Side-chain substitutions in a nanobody against a Chloroflexota nucleotidyltransferase domain-containing protein

The surface covered by this binder is built from helices, and it mixes charged side chains with hydrophobic ones. It belongs to a nucleotidyltransferase domain-containing protein from a Chloroflexota bacterium, and the binder is a nanobody (VHH) of 118 residues. All structures and binding outcomes described here are computed, not measured.

Target sequence: MPARDRPPKTAADLTPEEMEAYRRAAQARRTARERAIAARRQRAWNVAHASARLLKTRFGARRVWAFGSLLRRGFDLDSDVDLMVEGLSPAQLNQALEAIQELDPEIGVDLLRWEEKTLPASLRRRVEREGVEL

Starting nanobody: QVKLEESGGGLVQAGGSLRLSCAASGSVSGAYYGGWFRQAPGKEREFVADIRWSGGSTYYADSVKGRFTIYRDNYKNTVYLQMNSLKPEDTAVYYCNAFTLSNVKDYWGQGTQVTVSS

A model of the two together, with the target as the first chain:
Amino acid sequence: MPARDRPPKTAADLTPEEMEAYRRAAQARRTARERAIAARRQRAWNVAHASARLLKTRFGARRVWAFGSLLRRGFDLDSDVDLMVEGLSPAQLNQALEAIQELDPEIGVDLLRWEEKTLPASLRRRVEREGVEL
Amino acid sequence: QVKLEESGGGLVQAGGSLRLSCAASGSVSGAYYGGWFRQAPGKEREFVADIRWSGGSTYYADSVKGRFTIYRDNYKNTVYLQMNSLKPEDTAVYYCNAFTLSNVKDYWGQGTQVTVSS
Repeated sequence: MPARDRPPKTAADLTPEEMEAYRRAAQARRTARERAIAARRQRAWNVAHASARLLKTRFGARRVWAFGSLLRRGFDLDSDVDLMVEGLSPAQLNQALEAIQELDPEIGVDLLRWEEKTLPASLRRRVEREGVEL
Repeated sequence: QVKLEESGGGLVQAGGSLRLSCAASGSVSGAYYGGWFRQAPGKEREFVADIRWSGGSTYYADSVKGRFTIYRDNYKNTVYLQMNSLKPEDTAVYYCNAFTLSNVKDYWGQGTQVTVSS
């Protein structure tokens, strides 16, 4: 049982050295968050590439692109992978998603088919212009 | 690194069977899938089957489903392809493959010839 031999410090009791320690701790937390985001971005890129491999090998897809937040500054700890695929039939979609979702359970993957008729033309142009082909 | 050695290829009559083996050496702890591809003369290499290293789930190309079975030996780091009801169109060089997720890399064997005569 630890003994209490003096009262806890209040904020008014902080020395200049203690205030600097608090500032260093805040900076360390910011740095740790930035590293965690970078690590998740790397895992997400691995998932994107592995998904493209699965799509091309198992399902015969011709082309796969990554797009969306993975390519942008707004990528965050809860960001998903967005993929566009050419050459995947509608009948294959559920089986492909099941295999892809098993790659990393913490990283969600949205998969869109290039040939989908309801796909907005502006999205196709954005993928063509800004997407990274895998 | 992962080194893959195939064996078990050969000449067989249509309707026959062969078993291919792929022994992996080096560190296979990074492998996510083990599998088989094949390449017939003048054609691109095509997927045949794979097996997930952990858990053992399998997937087959439509052209071989029901005739081929992929499995692995948990103790020997070896992946097998049992090929039954072979057809002349199965004639190809068969390549063992290992895929690692952590660095997104494929490793390939040198290939083993399977020839199915009518």

Residues are numbered sequentially along each chain, not by an antibody scheme. In the starting model, the nanobody's CDR3 lies against target N46, H49, A50 and R53. Its framework meets target T57 and R58, while CDR1 and CDR2 together reach target L54, R58, F59, Q95, E102 and L103. Each design makes one substitution in the template, meaning the best nanobody so far, and is compared with it.

1. For this binder, D106->G is predicted to hinder binding severely. In the template, D106 of CDR3 rests against target R53 and forms a salt bridge with it. Glycine has no side chain to supply either interaction, which may be why the variant cannot be placed reliably on the target. The starting nanobody remains the template.

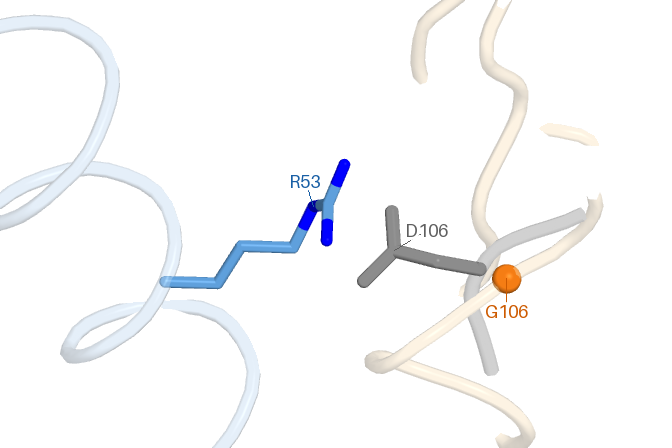
D106->G beside target R53, with the old side chain in gray, the new residue in orange and the target in blue. The close-ups each come from a single predicted structure, whose polar contacts are dashed; the text counts only contacts that most of the models share.

2. The Y32->L variant's predicted affinity for the target is about the same as the template's. Y32 of CDR1 hydrogen-bonds to the backbone of target E102 and lies against target L103. Leucine only grazes L103, but binder Y33 gains contact with that residue, perhaps offsetting the loss. The substitution is not carried forward.

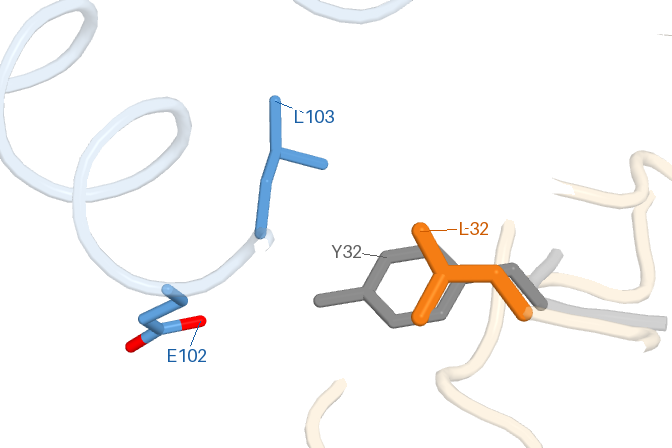
Y32->L, shown with target E102 and L103.

3. Y59->D probably gives a far looser complex than the template, according to the model. The ring of Y59, in CDR2, packs against target R58, F59 and Q95. Aspartate replaces that broad surface with a small charged group that seems ill suited to such packing, and no dependable binding arrangement emerges. Tyrosine stays.

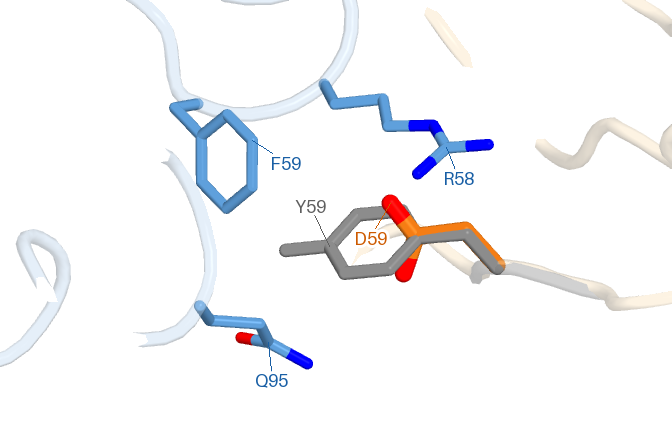
The Y59->D variant laid onto the template's pose, with target R58, F59 and Q95.

4. If D106->W is engineered into this binder, the target is expected to find it a much looser partner. Tryptophan can stack against arginine, but it cannot reproduce the aspartate's salt bridge to target R53, and the variant's position is uncertain. Bulk appears to be no replacement for the charge pair, and the template is unchanged.

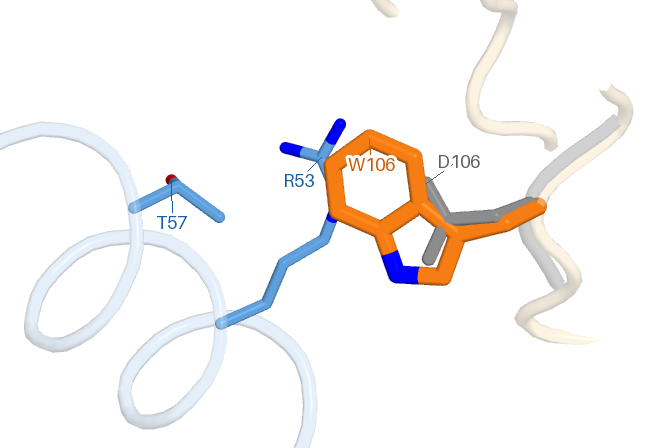
The D106->W variant superimposed on the template's pose, with target R53 and T57.

5. With L101->N, modelled binding gets much worse. L101 of CDR3 only brushes target N46, A50 and L103, yet the asparagine variant has no reliable placement. Such light contacts do not explain so large an effect, although the leucine may help shape the loop or shelter a hydrophobic patch. Leucine is retained.

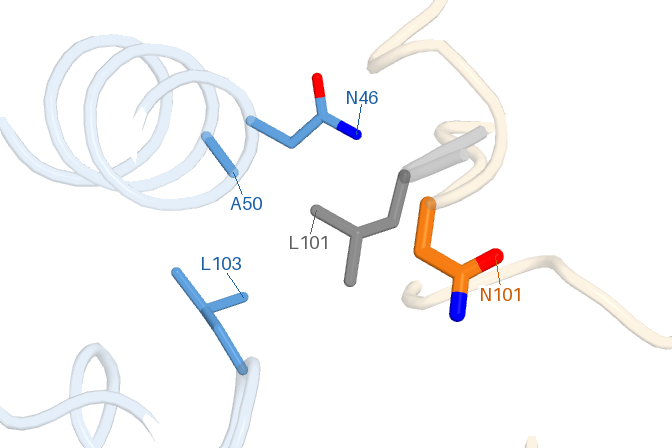
L101->N among target N46, A50 and L103.

6. Y33->T appears to improve predicted binding. Y33 of CDR1 packs against target L54 and hydrogen-bonds to target R58, whereas threonine scarcely reaches R58. Binder Y32 also loses its hydrogen bond to the backbone of target E102. These losses do not account for the gain; possibly the large ring fits its space awkwardly. This design becomes the template.

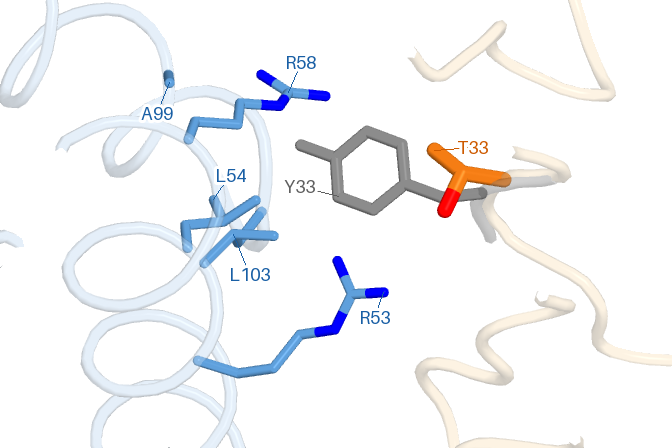
Y33->T, shown with target R53, L54, R58, A99 and L103.

7. For this binder, N97->K greatly hinders computed binding. N97 of CDR3 hydrogen-bonds to target R53. Lysine is longer, cannot accept that bond and would bring a positive charge near the arginine, any of which could explain why the model finds no convincing complex. The T33 template stands.

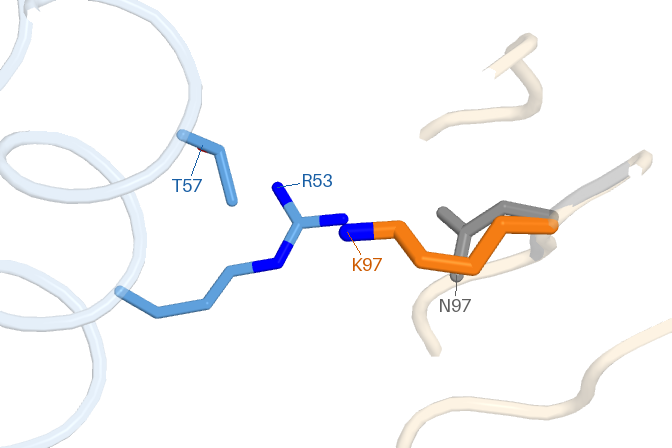
The N97->K variant laid onto the template's pose, with target R53 and T57.

8. The F99->Y variant's modelled affinity is far lower than the template's. F99 of CDR3 sits against target A50 and R53. With the added hydroxyl, the nanobody shifts: Y99 lies against target T118, P120 and L123, and framework residue F47 loses contact with target T57. The original site seems to accommodate the polar group poorly, and phenylalanine is kept.

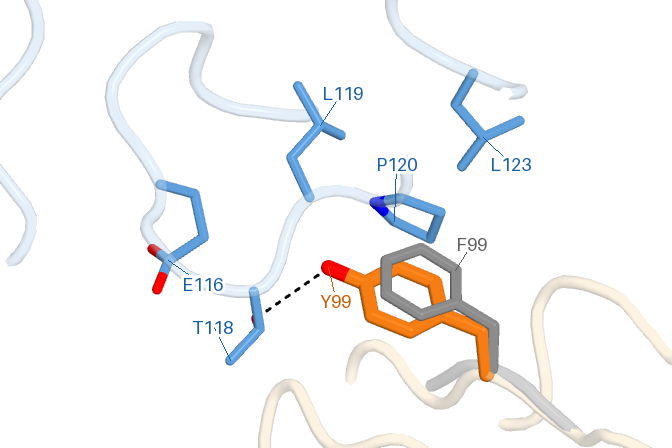
F99->Y with the template laid onto the new pose, showing target E116, T118, L119, P120 and L123.

9. V104->P is predicted to bind far more loosely than the template. V104 of CDR3 packs against target N46 and H49, while the proline variant cannot be positioned with confidence. Proline restricts the backbone and removes an amide hydrogen, so it may distort the loop as well as alter the packing. The design is set aside.

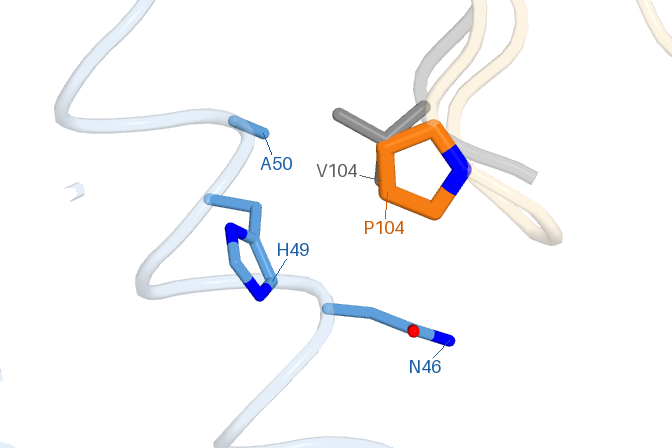
V104->P beside target N46, H49 and A50.

10. If D106->E is introduced, the nanobody is expected to be a much looser partner. Glutamate keeps the negative charge that aspartate uses to pair with target R53, yet it yields no trustworthy pose. Taken with the glycine and tryptophan designs, this suggests that the position needs both the charge and the short reach of aspartate. D106 remains.

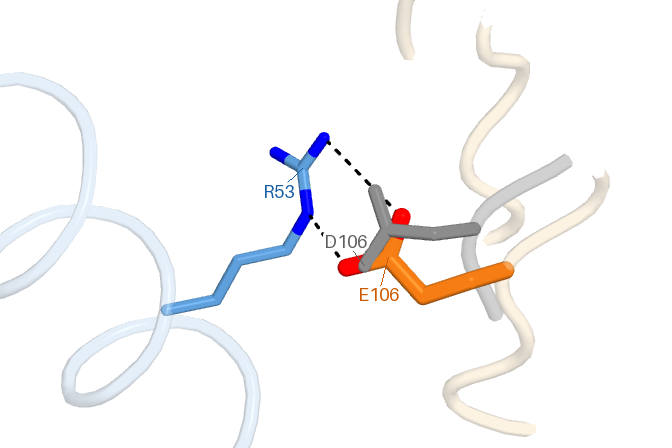
D106->E, shown with target R53.

11. With Y59->T, computed binding gets much worse. Threonine still packs against target R58, but it gives up the tyrosine's contacts with target F59 and Q95. Since a neutral replacement also fares badly, the earlier aspartate result probably reflects loss of the ring and not charge alone. The template is unchanged.

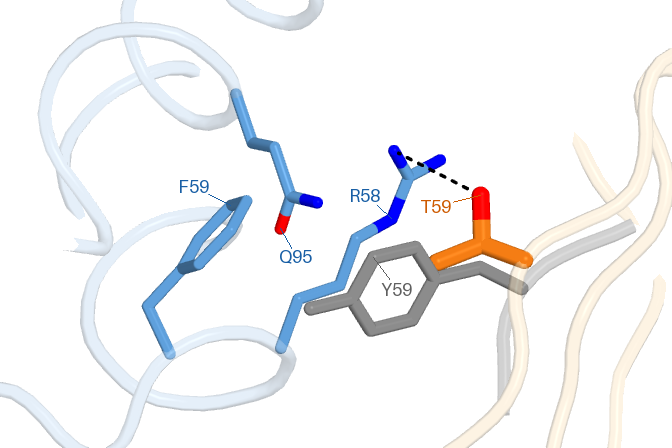
Y59->T beside target R58, F59 and Q95.

12. T33->L appears, in the model, to improve binding. Threonine makes only glancing contact with target R58, while leucine lightly touches target R53, L54 and R58. A medium-sized aliphatic side chain may suit L54 and the hydrocarbon stems of the two arginines, reaching further than threonine without the bulk of tyrosine. The L33 design becomes the template.

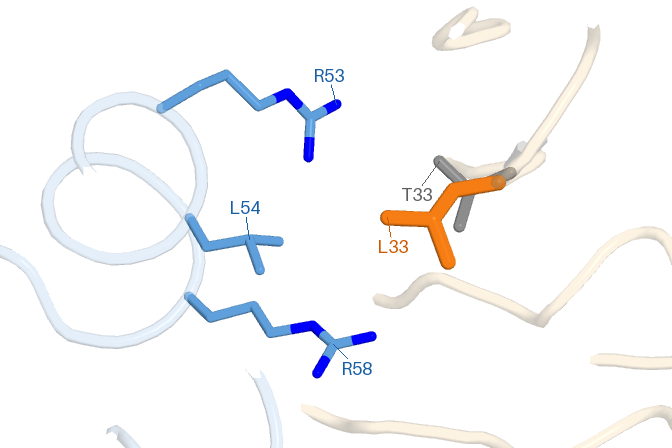
T33->L among target R53, L54 and R58.

13. For this binder, Y59->S is predicted to hinder binding greatly. Serine, like threonine, keeps contact with target R58 but not with target F59 or Q95. Elsewhere, binder D106 gains packing against target R53, and binder V104 loses it against target A50. The missing ring is again the likeliest cause, and tyrosine is retained.

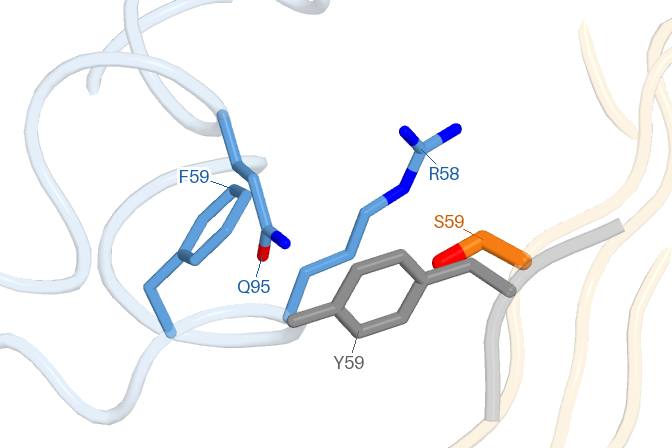
Y59->S, shown with target R58, F59 and Q95.

14. The S102->D variant's computed affinity is much the same as the template's. Serine and aspartate at this CDR3 position both just skim target N46. The side chain seems peripheral enough to take a negative charge without evident cost or benefit. The template keeps serine.

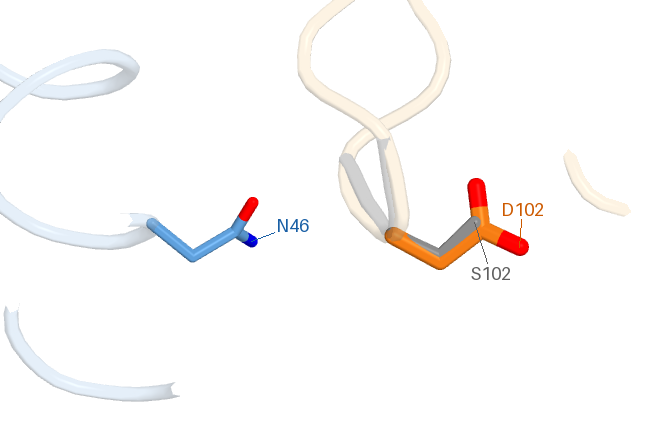
S102->D beside target N46.

15. F99->Y, now made in the L33 template, is predicted to give a far looser complex. This time tyrosine keeps the phenylalanine's packing against target A50 and R53. Binder L101 gains packing against target N46, as does binder D106 against R53, while binder V104 loses A50. The contacts do not explain the size of the drop, but burying a hydroxyl without a partner could account for both tyrosine results. Phenylalanine stays.

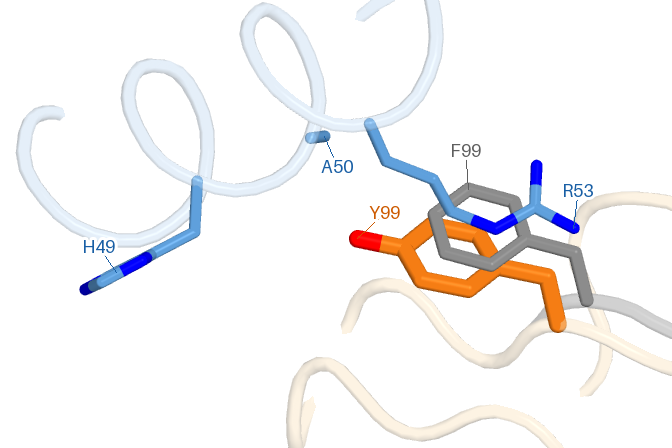
F99->Y, shown with target H49, A50 and R53.

16. If R52->L is engineered into this binder, the target is expected to find it a looser partner. R52 of CDR2 forms a salt bridge with target E102, whereas leucine makes no lasting contact. Binder D106 again gains packing against target R53, and binder V104 loses target A50. The broken charge pair probably explains the decline, and arginine is kept.

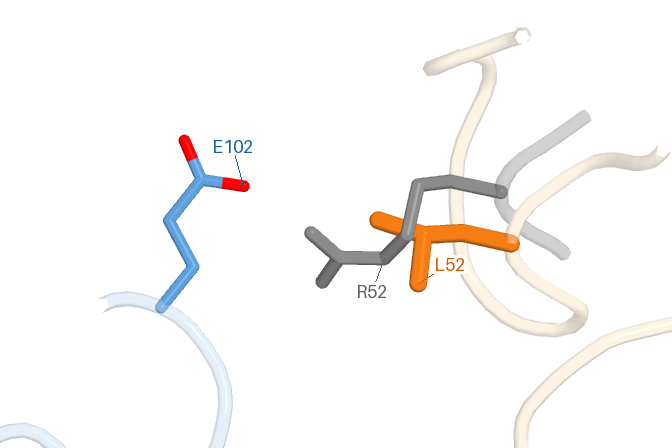
R52->L, shown with target E102.

17. With N97->G, modelled binding gets much worse. Glycine removes the hydrogen bond to target R53 and may loosen the base of CDR3, and the nanobody's placement becomes uncertain. Because glycine and lysine both fare badly, the asparagine's own interaction seems to matter, beyond simply avoiding a positive charge. The template is unchanged.

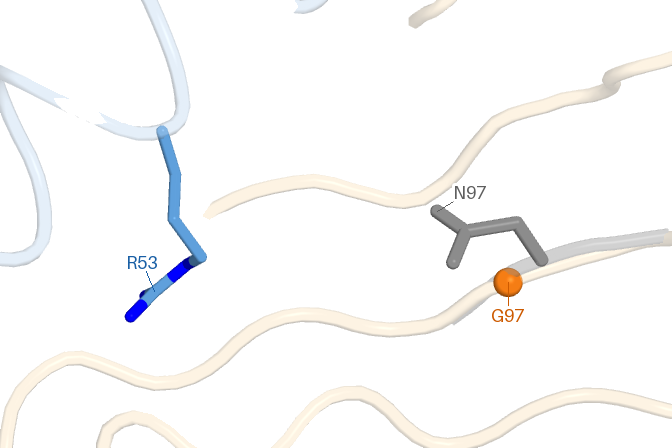
N97->G beside target R53.

18. Y32->F appears to impair predicted binding. Both rings pack against target L103, and the tyrosine has no hydrogen bond to target E102 in this template, so the local contacts do not explain the result. Binder V104 does lose its packing against target A50, which may point to an indirect effect. Tyrosine is retained.

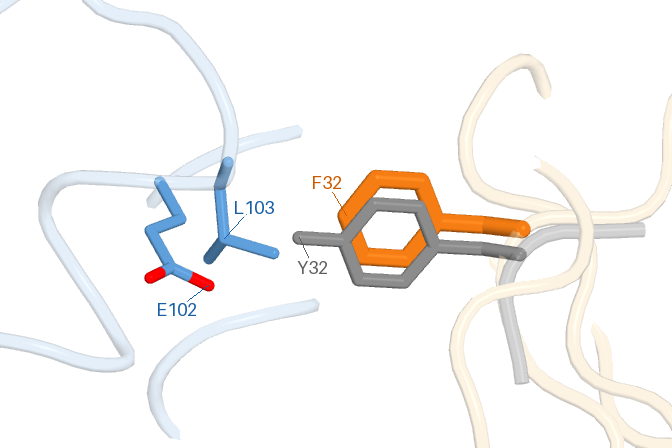
Y32->F beside target E102 and L103.

The best design overall is design 12, which differs from the start only by Y33->L, reached by way of threonine. It is predicted to bind far better than the starting nanobody, and its interface is modelled with confidence.

Final nanobody: QVKLEESGGGLVQAGGSLRLSCAASGSVSGAYLGGWFRQAPGKEREFVADIRWSGGSTYYADSVKGRFTIYRDNYKNTVYLQMNSLKPEDTAVYYCNAFTLSNVKDYWGQGTQVTVSS

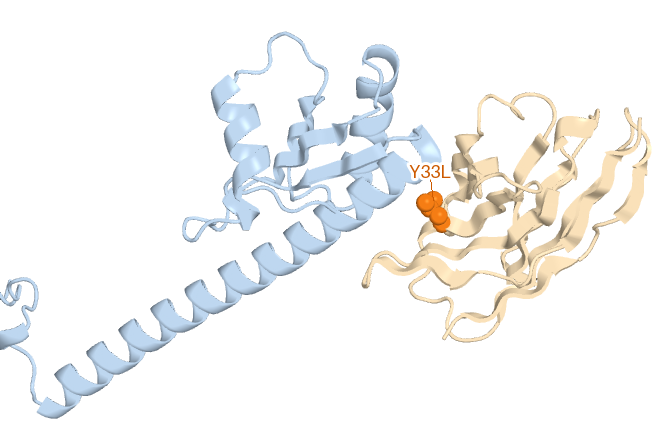
The whole final complex, with the target in pale blue, the binder in pale orange and the side chain changed by Y33->L as orange spheres.

The predictions favor a binder that surrounds target R53 with three CDR3 side chains: a short acid at 106 for the salt bridge, an asparagine at 97 for the hydrogen bond, and a phenylalanine at 99 that also covers target A50. In CDR2, they favor a large ring at 59 to span target R58, F59 and Q95, and an arginine at 52 to pair with target E102. Binder Y32 and L101 pack against target L103, and binder V104 against target N46, H49 and A50. Binder D50 pairs with target R58, and framework F37 and F47 cover target T57, although no design tests these three positions.

The room for predicted improvement lies at binder position 33, where a lightly touching leucine does better than threonine, and threonine better than tyrosine despite making less contact. Leucine at binder position 32 and aspartate at 102 are tolerated in the templates tested, without benefit. In the binder, the predictions argue against shrinking Y59, adding a hydroxyl to F99 or taking one from Y32, and placing asparagine at 101 or proline at 104. They also disfavor replacing R52, N97 or D106, even when the change is as conservative as aspartate to glutamate.